# A nanobody against a bleomycin resistance protein

The target, bleomycin resistance protein from Pseudomonas: MHYNQLVPELNITNLAESLSFYTAILGFEIKYQRTNPDFAFLELNGAQLMLEEIQPDSWLMGELVRPFGRGMNLSIECPDLAAIAANIHASGIALFEELHEAWYATDDGEFGQRQLLVADPDGYLLRLTEEIGKRPLA

The starting nanobody, numbered sequentially along its chain: EVKLVESGGGLVQPGGSLRLSCAASGSSSGILSFGWYRQTPGKQRDLVADIFGEISPLYGDSVKGRFTISRDNTKNTVYLQMNSLKPEDTAVYYCYGFFVREGAYWGQGTQVTVSS

Co-folded model of the target and the binder:
């Protein structure tokens, strides 16, 4: 198994709830799991995440109140963001920012990107993106 | 301005029931986390119950099976049904809400006292 140079580990309250979100809604693949504590290693499009249920001896920097992870977000490039957005809407999860397209000027044209922002079951903020290509300037 | 208004606290005998309500107003964004925490003097604030998105509610260990959280999205209101109350449940109960655009807000708290 190849590990990326940086792999975030999220302290979570309930692995089953988090796995339902990350796999069924976002399309992450479980690479492996273990128990004691409940833990999973996930991958989507080369992005890697670790999820570990909080234990009394967990490495926590302080009290956790939802949403967790305040002050950061994880930016994840996704191959079919429209499908993921449809899954999120069908699940009734409120988006932090709705799916939208943005076009950024370049020397010869514009570069397009879709994105949305959604929080996971413990409130860790995810910025999901998909590059959509280039177009000429008008 | 975002505002959280609690109601339903009071004095109740052991074994009794109370229902707390918290109505949210002043936000044009969704509510990601909506729930209840409680605090006794000299102690840290404890999770009682929290609803986050469409995920199953999270409960503190000491209230599982006795308390039930629910939410009415049409009224932007969260409820806490507290059954089989014990003296150890005596505390100030704070409504908590995290709004997509506005961030975290706490109610002013409502006293629940369980005593004969």

All structures and binding outcomes here come from computer prediction, not from measurement.

## CDR2 and its neighbours in CDR1

Is E54→Y + S56→G bad news for binding?

Prediction: Yes, binding suffers, and the starting design remains the parent, the best design so far. Both positions lie in the binder's CDR2. E54 only grazes target G92, but S56 hydrogen-bonds to target E17 through both backbone and side chain. The variant has no reliable pose. Glycine removes a hydroxyl and loosens the backbone, a plausible cost, although the bulky tyrosine could also be responsible.

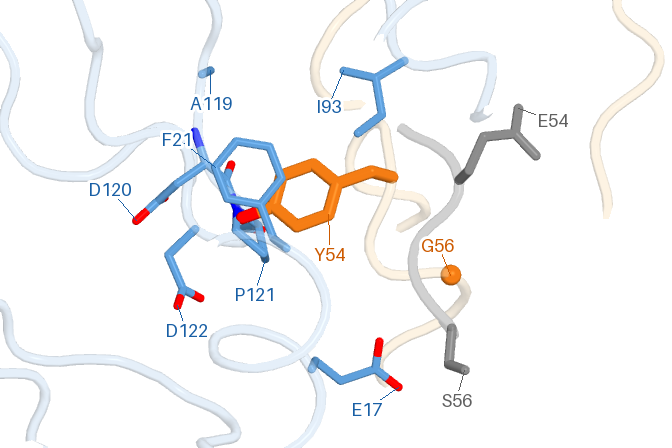
E54→Y + S56→G laid onto the parent's pose near target E17, I93 and P121, with old side chains gray, new ones orange and target residues blue. Only one of the repeated predictions is pictured each time, with dashes for its possible hydrogen bonds; the description keeps to bonds found in a majority of the models.

Relative to the parent, should we expect L58→F to bind more tightly or more loosely?

Prediction: More loosely. Binder L58, in CDR2, rests against target T13 and R66. Phenylalanine is also hydrophobic, but larger and flat, and with it the binder cannot be placed confidently. Shape may matter here as much as greasiness.

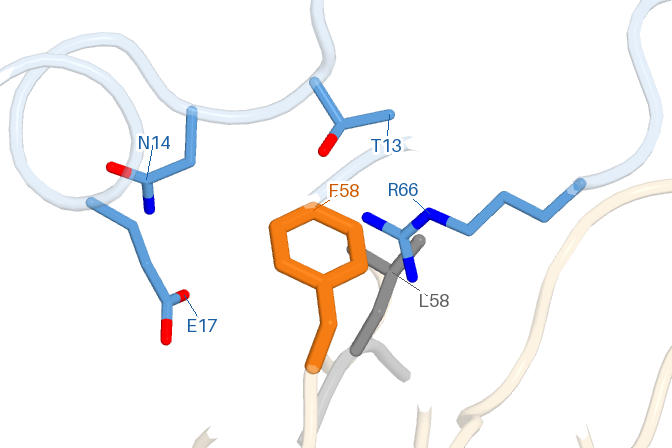
L58→F beside target T13, N14, E17 and R66.

Would L32→I + F52→K be expected to outcompete the parent for the target?

Prediction: No, it would lose by a wide margin. Binder L32, in CDR1, has no steady contact, whereas F52, in CDR2, packs against target R66, P121, D122 and G123. No dependable pose emerges. Trading that broad ring for a flexible, positive chain beside an arginine seems the likelier problem, but the two mutations are not tested apart.

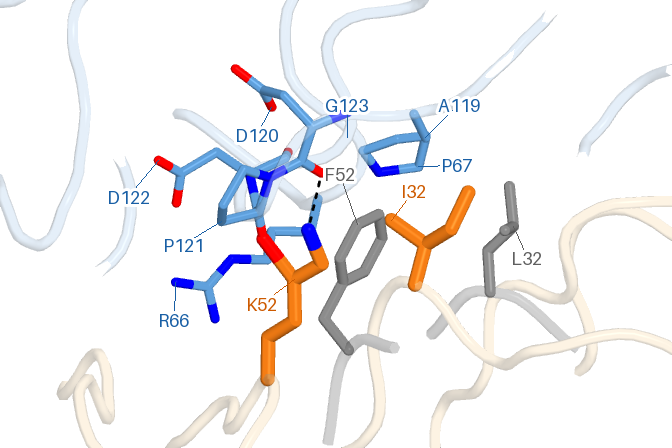
L32→I + F52→K, with target R66, P67 and A119 through G123.

If we make D50→P + S56→G, does predicted binding suffer?

Prediction: Yes, severely. In the parent's CDR2, D50 forms a salt bridge with target R66 while S56 holds target E17. Neither new side chain can do those jobs, and proline also constrains the backbone. The variant's placement is uncertain, so we can only infer that giving up both polar anchors is costly.

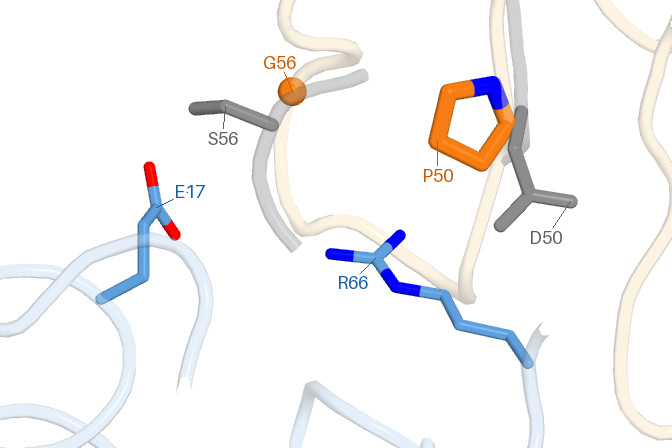
D50→P + S56→G laid onto the parent's pose, with target E17 and R66.

With S33→G + D50→L, does the modelled binder become less sticky?

Prediction: Yes, much less sticky. Both positions face target R66: binder S33, in CDR1, packs against it, and D50 pairs with its charge. Glycine takes away the packing side chain and leucine the negative charge, and again there is no trustworthy pose. Both variants lacking D50 fare very poorly, which suggests the salt bridge matters, though each carries a second mutation.

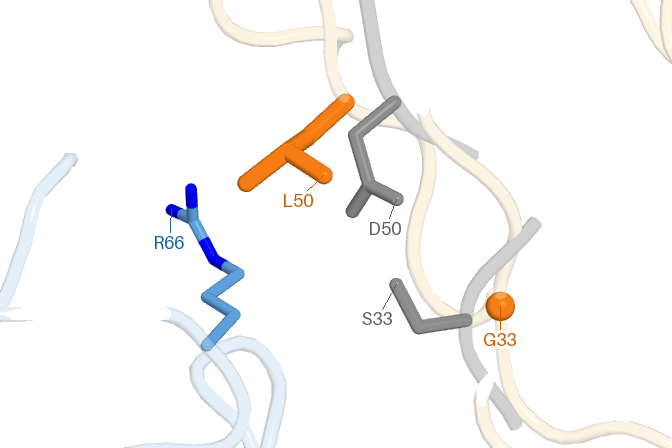
S33→G + D50→L around target R66.

## Positions around target R66 and R70

Is Y96→E likely to make the binder stickier?

Prediction: No, likely less sticky. Binder Y96, at the base of CDR3, lies against target V65 and hydrogen-bonds to target R70 and the backbone of R66. Glutamate might seem a natural partner for arginine, yet this variant finds no convincing pose. It probably cannot match tyrosine's combination of reach, packing surface and hydrogen bonding.

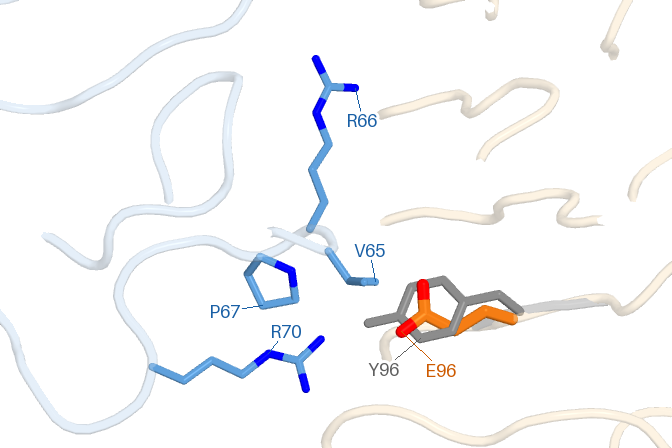
Y96→E laid onto the parent's pose, with target V65, R66, P67 and R70.

Does F98→E spell trouble for binding?

Prediction: Yes, serious trouble. Binder F98, in CDR3, packs against target P67, and aromatic rings generally sit well on proline. With glutamate, the complex cannot be modelled with confidence. Presumably the nearby arginines do not compensate for putting a charge where a nonpolar contact was.

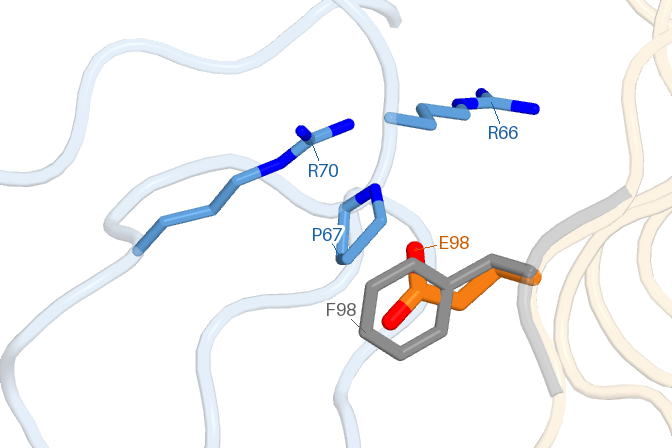
F98→E laid onto the parent's pose, with target R66, P67 and R70.

Is L58→E expected to be a tighter or a looser binder than the parent?

Prediction: Looser. This swaps the binder leucine touching target T13 and R66 for an acid, and the pose becomes uncertain. A charge that could attract R66 seems no substitute for leucine's fit, and target E17, close by, might repel it.

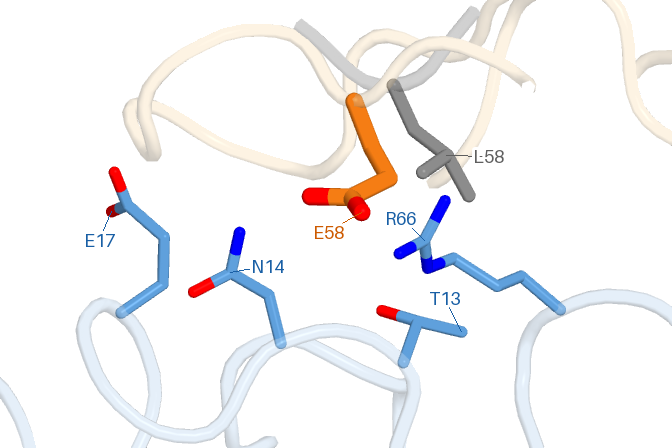
L58→E beside target T13, N14, E17 and R66.

## CDR1, CDR2 and the surface from target A94 to G123

Would L32→Y be predicted to outcompete the parent?

Prediction: Plausibly not; they look evenly matched, so the parent stays. Binder L32 has no lasting hold on the target. Tyrosine reaches farther, packing against target F96 and A119 and hydrogen-bonding to the backbone of F96. The contacts do not explain the tie, and they remind us that touching more of the target need not improve a design.

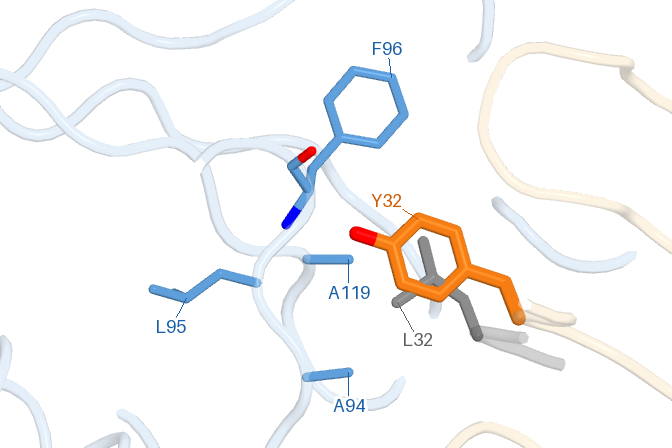
L32→Y with target A94, L95, F96 and A119.

Would I55→L + R101→G hurt predicted binding?

Prediction: No, it holds about steady, and neither mutation is kept. In CDR2, binder I55 packs against target E17 and P121, while leucine retains only P121. In CDR3, binder R101 merely brushes target F96, and glycine makes no stable contact. The lost contacts appear to be minor, unless the two mutations offset each other.

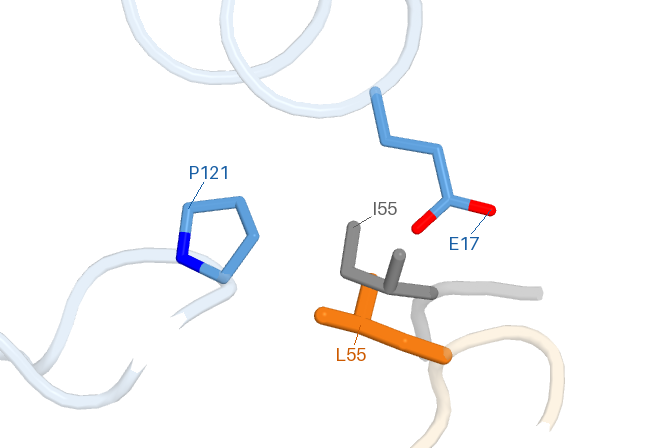
I55→L beside target E17 and P121.

Does F52→Y + S56→K leave the modelled binder less sticky?

Prediction: Yes, far less sticky, with no reliable pose. Tyrosine adds a hydroxyl to a binder ring already set against target R66 and P121 through G123, where room may be limited. Lysine could in principle pair with target E17, but it is much longer than the serine that bonds there. Either mutation, or both, could be responsible.

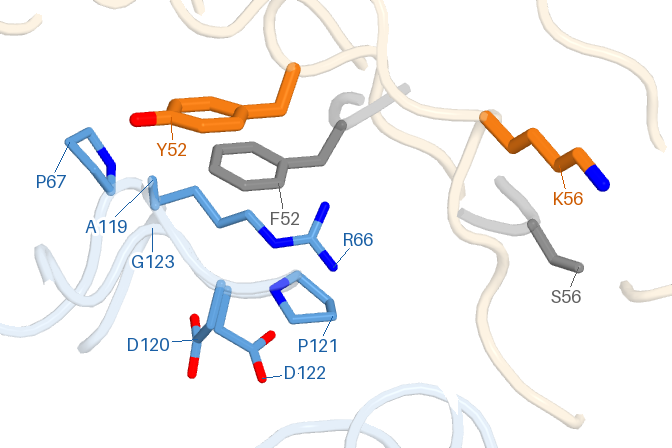
F52→Y + S56→K, with target R66, P67 and A119 through G123.

Is G30→T likely to make the binder stickier?

Prediction: Yes, likely stickier, and this variant becomes the parent. Binder G30, in CDR1, has no consistent contact, and threonine only just reaches target A94. So light a touch hardly explains the gain. Threonine allows fewer backbone conformations than glycine, so it may help by steadying the loop.

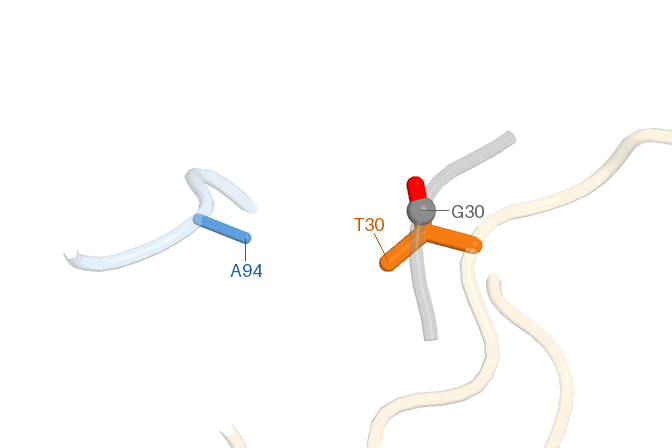
G30→T near target A94.

On this new parent, is S33→V bad news for binding?

Prediction: No, good news: binding improves, and V33 joins T30 in the parent. Like serine, valine at this binder position packs against target R66, but it offers more nonpolar surface to the arginine's hydrocarbon stem. Its neighbours adjust too: binder F52 gains target D120 and loses P67, and binder F98 gains target R70. A snugger fit around R66 is a reasonable interpretation.

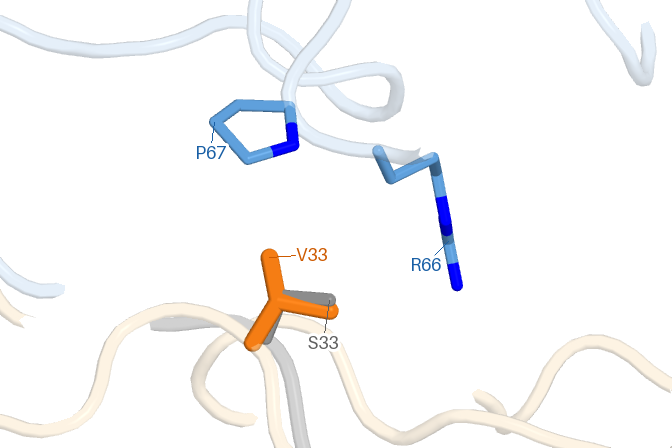
S33→V beside target R66 and P67.

## Binder positions 58 and 96

Should L58→T + Y96→Q bind more tightly or more loosely than the parent?

Prediction: More loosely. The smaller T58 still touches target T13 but no longer R66, and Q96 keeps none of tyrosine's contacts with target V65, R66 and R70. In the binder's framework, Y37 leaves target V65 and R45 loses a salt bridge to target E63. A new backbone hydrogen bond between binder S56 and target R66 apparently cannot make up for this, and we cannot divide the loss between the mutations.

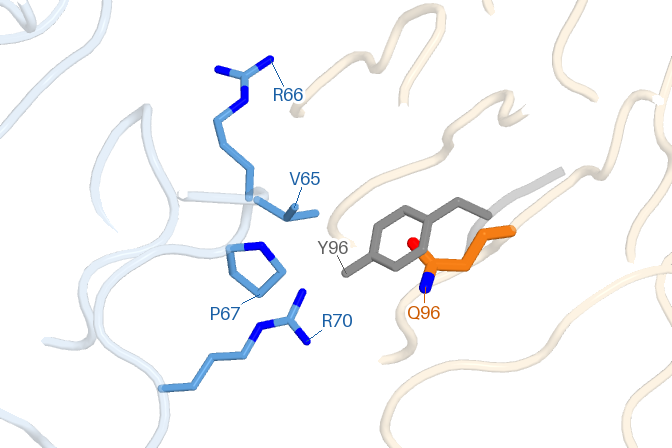
Y96→Q with target V65, R66, P67 and R70.

Would Y96→L alone be expected to outcompete the parent?

Prediction: No, plausibly it would lose. Leucine barely reaches target V65 and R66, and its side chain cannot hydrogen-bond. Binder R45 again loses its salt bridge to target E63, and binder D46 now sits near that same acid, like charge against like. Acidic, neutral polar and aliphatic replacements have all appeared in poorer designs, suggesting that this site wants both tyrosine's ring and its hydroxyl.

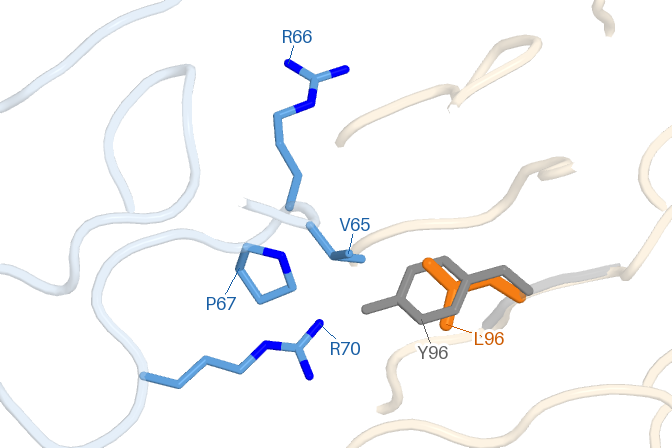
Y96→L with target V65, R66, P67 and R70.

If we make L58→F now, with T30 and V33 in place, does predicted binding suffer?

Prediction: Yes, it suffers. This time there is a pose to inspect, and binder F58 packs against target T13 and R66 just as leucine does. The contacts alone therefore do not account for the drop. Taken with the glutamate and threonine variants, it hints that leucine's size and shape suit this spot.

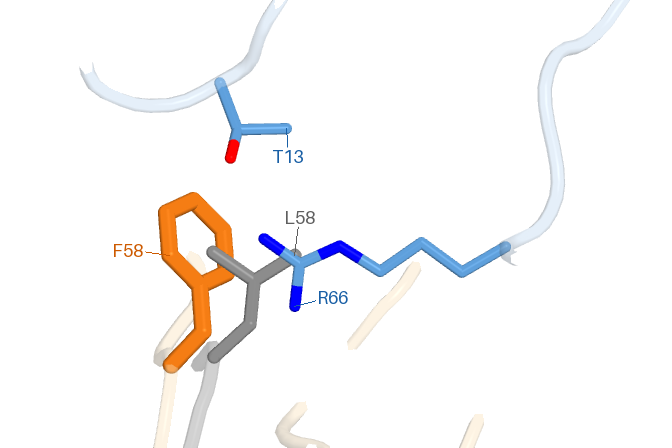
L58→F against target T13 and R66.

## CDR2 and CDR3 near target I93, F96 and R70

With I55→F + A104→E, does the modelled binder become less sticky?

Prediction: No, it becomes much stickier, and both mutations pass into the parent. Binder I55 had no steady contact in the design being mutated, whereas phenylalanine reaches target F21, I93, D120 and P121, a largely hydrophobic patch well suited to a ring. In CDR3, binder A104 only skimmed target R70, and glutamate forms a salt bridge with it. Binder S56 also regains its backbone hydrogen bond to target E17, while F52 gives up target D120.

Both mutations make chemical sense, but neither can take the credit alone. Compare the glutamates at binder positions 96 and 98: those displaced aromatic contacts, while this one adds a charge pair at little apparent cost.

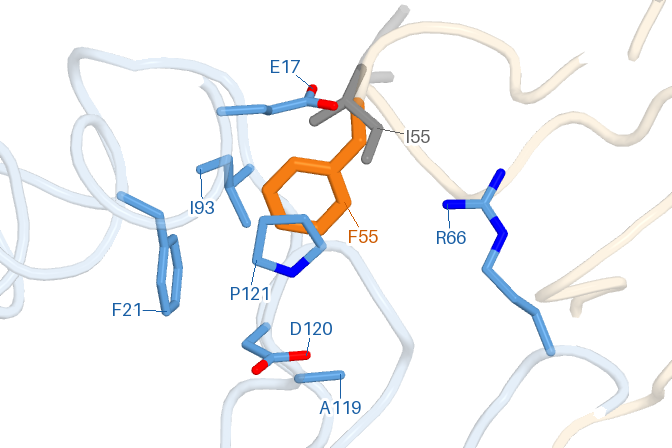
I55→F among target E17, F21, I93, D120 and P121.

Is E54→I + V100→I likely to make the binder stickier?

Prediction: Yes, likely stickier, and both mutations are kept. In the parent, binder E54 packs against target G92, and isoleucine extends that contact to I93, bringing a nonpolar side chain to a nonpolar neighbour. In CDR3, binder I100 stays on target F96, as valine did, with one more carbon. Binder L32 and F98 now also pack against that ring, although F98 lets go of target R70. Fuller hydrophobic packing probably explains the gain, with each mutation's share unknown.

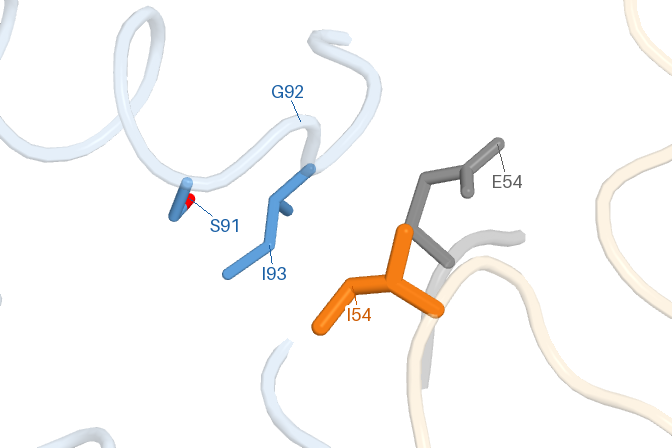
E54→I beside target S91, G92 and I93.

## The resulting complex

This last variant is the best overall. It carries G30→T + S33→V + E54→I + I55→F + V100→I + A104→E, has a confidently modelled interface, and is predicted to bind far better than the starting nanobody.

Its sequence: EVKLVESGGGLVQPGGSLRLSCAASGSSSTILVFGWYRQTPGKQRDLVADIFGIFSPLYGDSVKGRFTISRDNTKNTVYLQMNSLKPEDTAVYYCYGFFIREGEYWGQGTQVTVSS

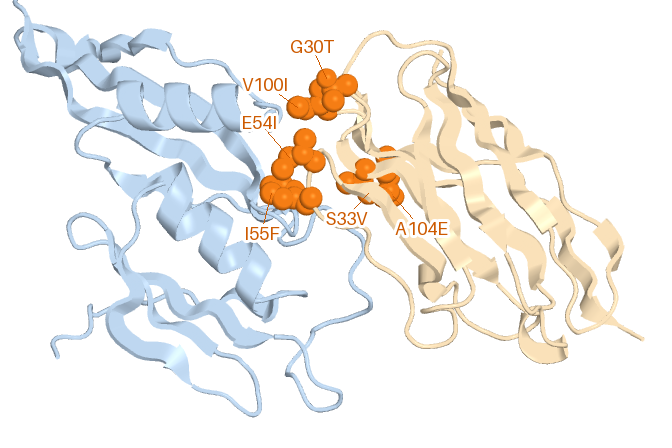
The whole final complex, with the target pale blue, the binder pale orange and side chains that differ from the start as orange spheres.

## What this target wants from a binder

The predictions favor surrounding target R66 with an acid at binder position 50, valine at 33, phenylalanine at 52 and leucine at 58. Alongside, they favor binder Y96 for packing and hydrogen bonding, F98 on target P67, and framework Y37 on target V65. Binder S56 supplies hydrogen bonds to target E17, and E104 pairs with target R70.

On the nonpolar surfaces, they favor an aromatic ring at binder position 55, reaching target F21, I93 and P121, with isoleucine at 54 beside it. Binder L32, F98 and I100 cover target F96, and threonine is preferred to glycine at binder position 30. The support for positions 50, 52, 54, 55, 56, 100 and 104 comes from paired mutations, so their individual importance is less certain.

The predictions disfavor replacing the binder's packing residues at 58, 96 or 98 with acids just because arginines are near, enlarging L58 to phenylalanine, or giving up Y96. Variants that alter D50, F52 or S56 also fare poorly. The favored designs keep these anchors and add well-matched side chains around them.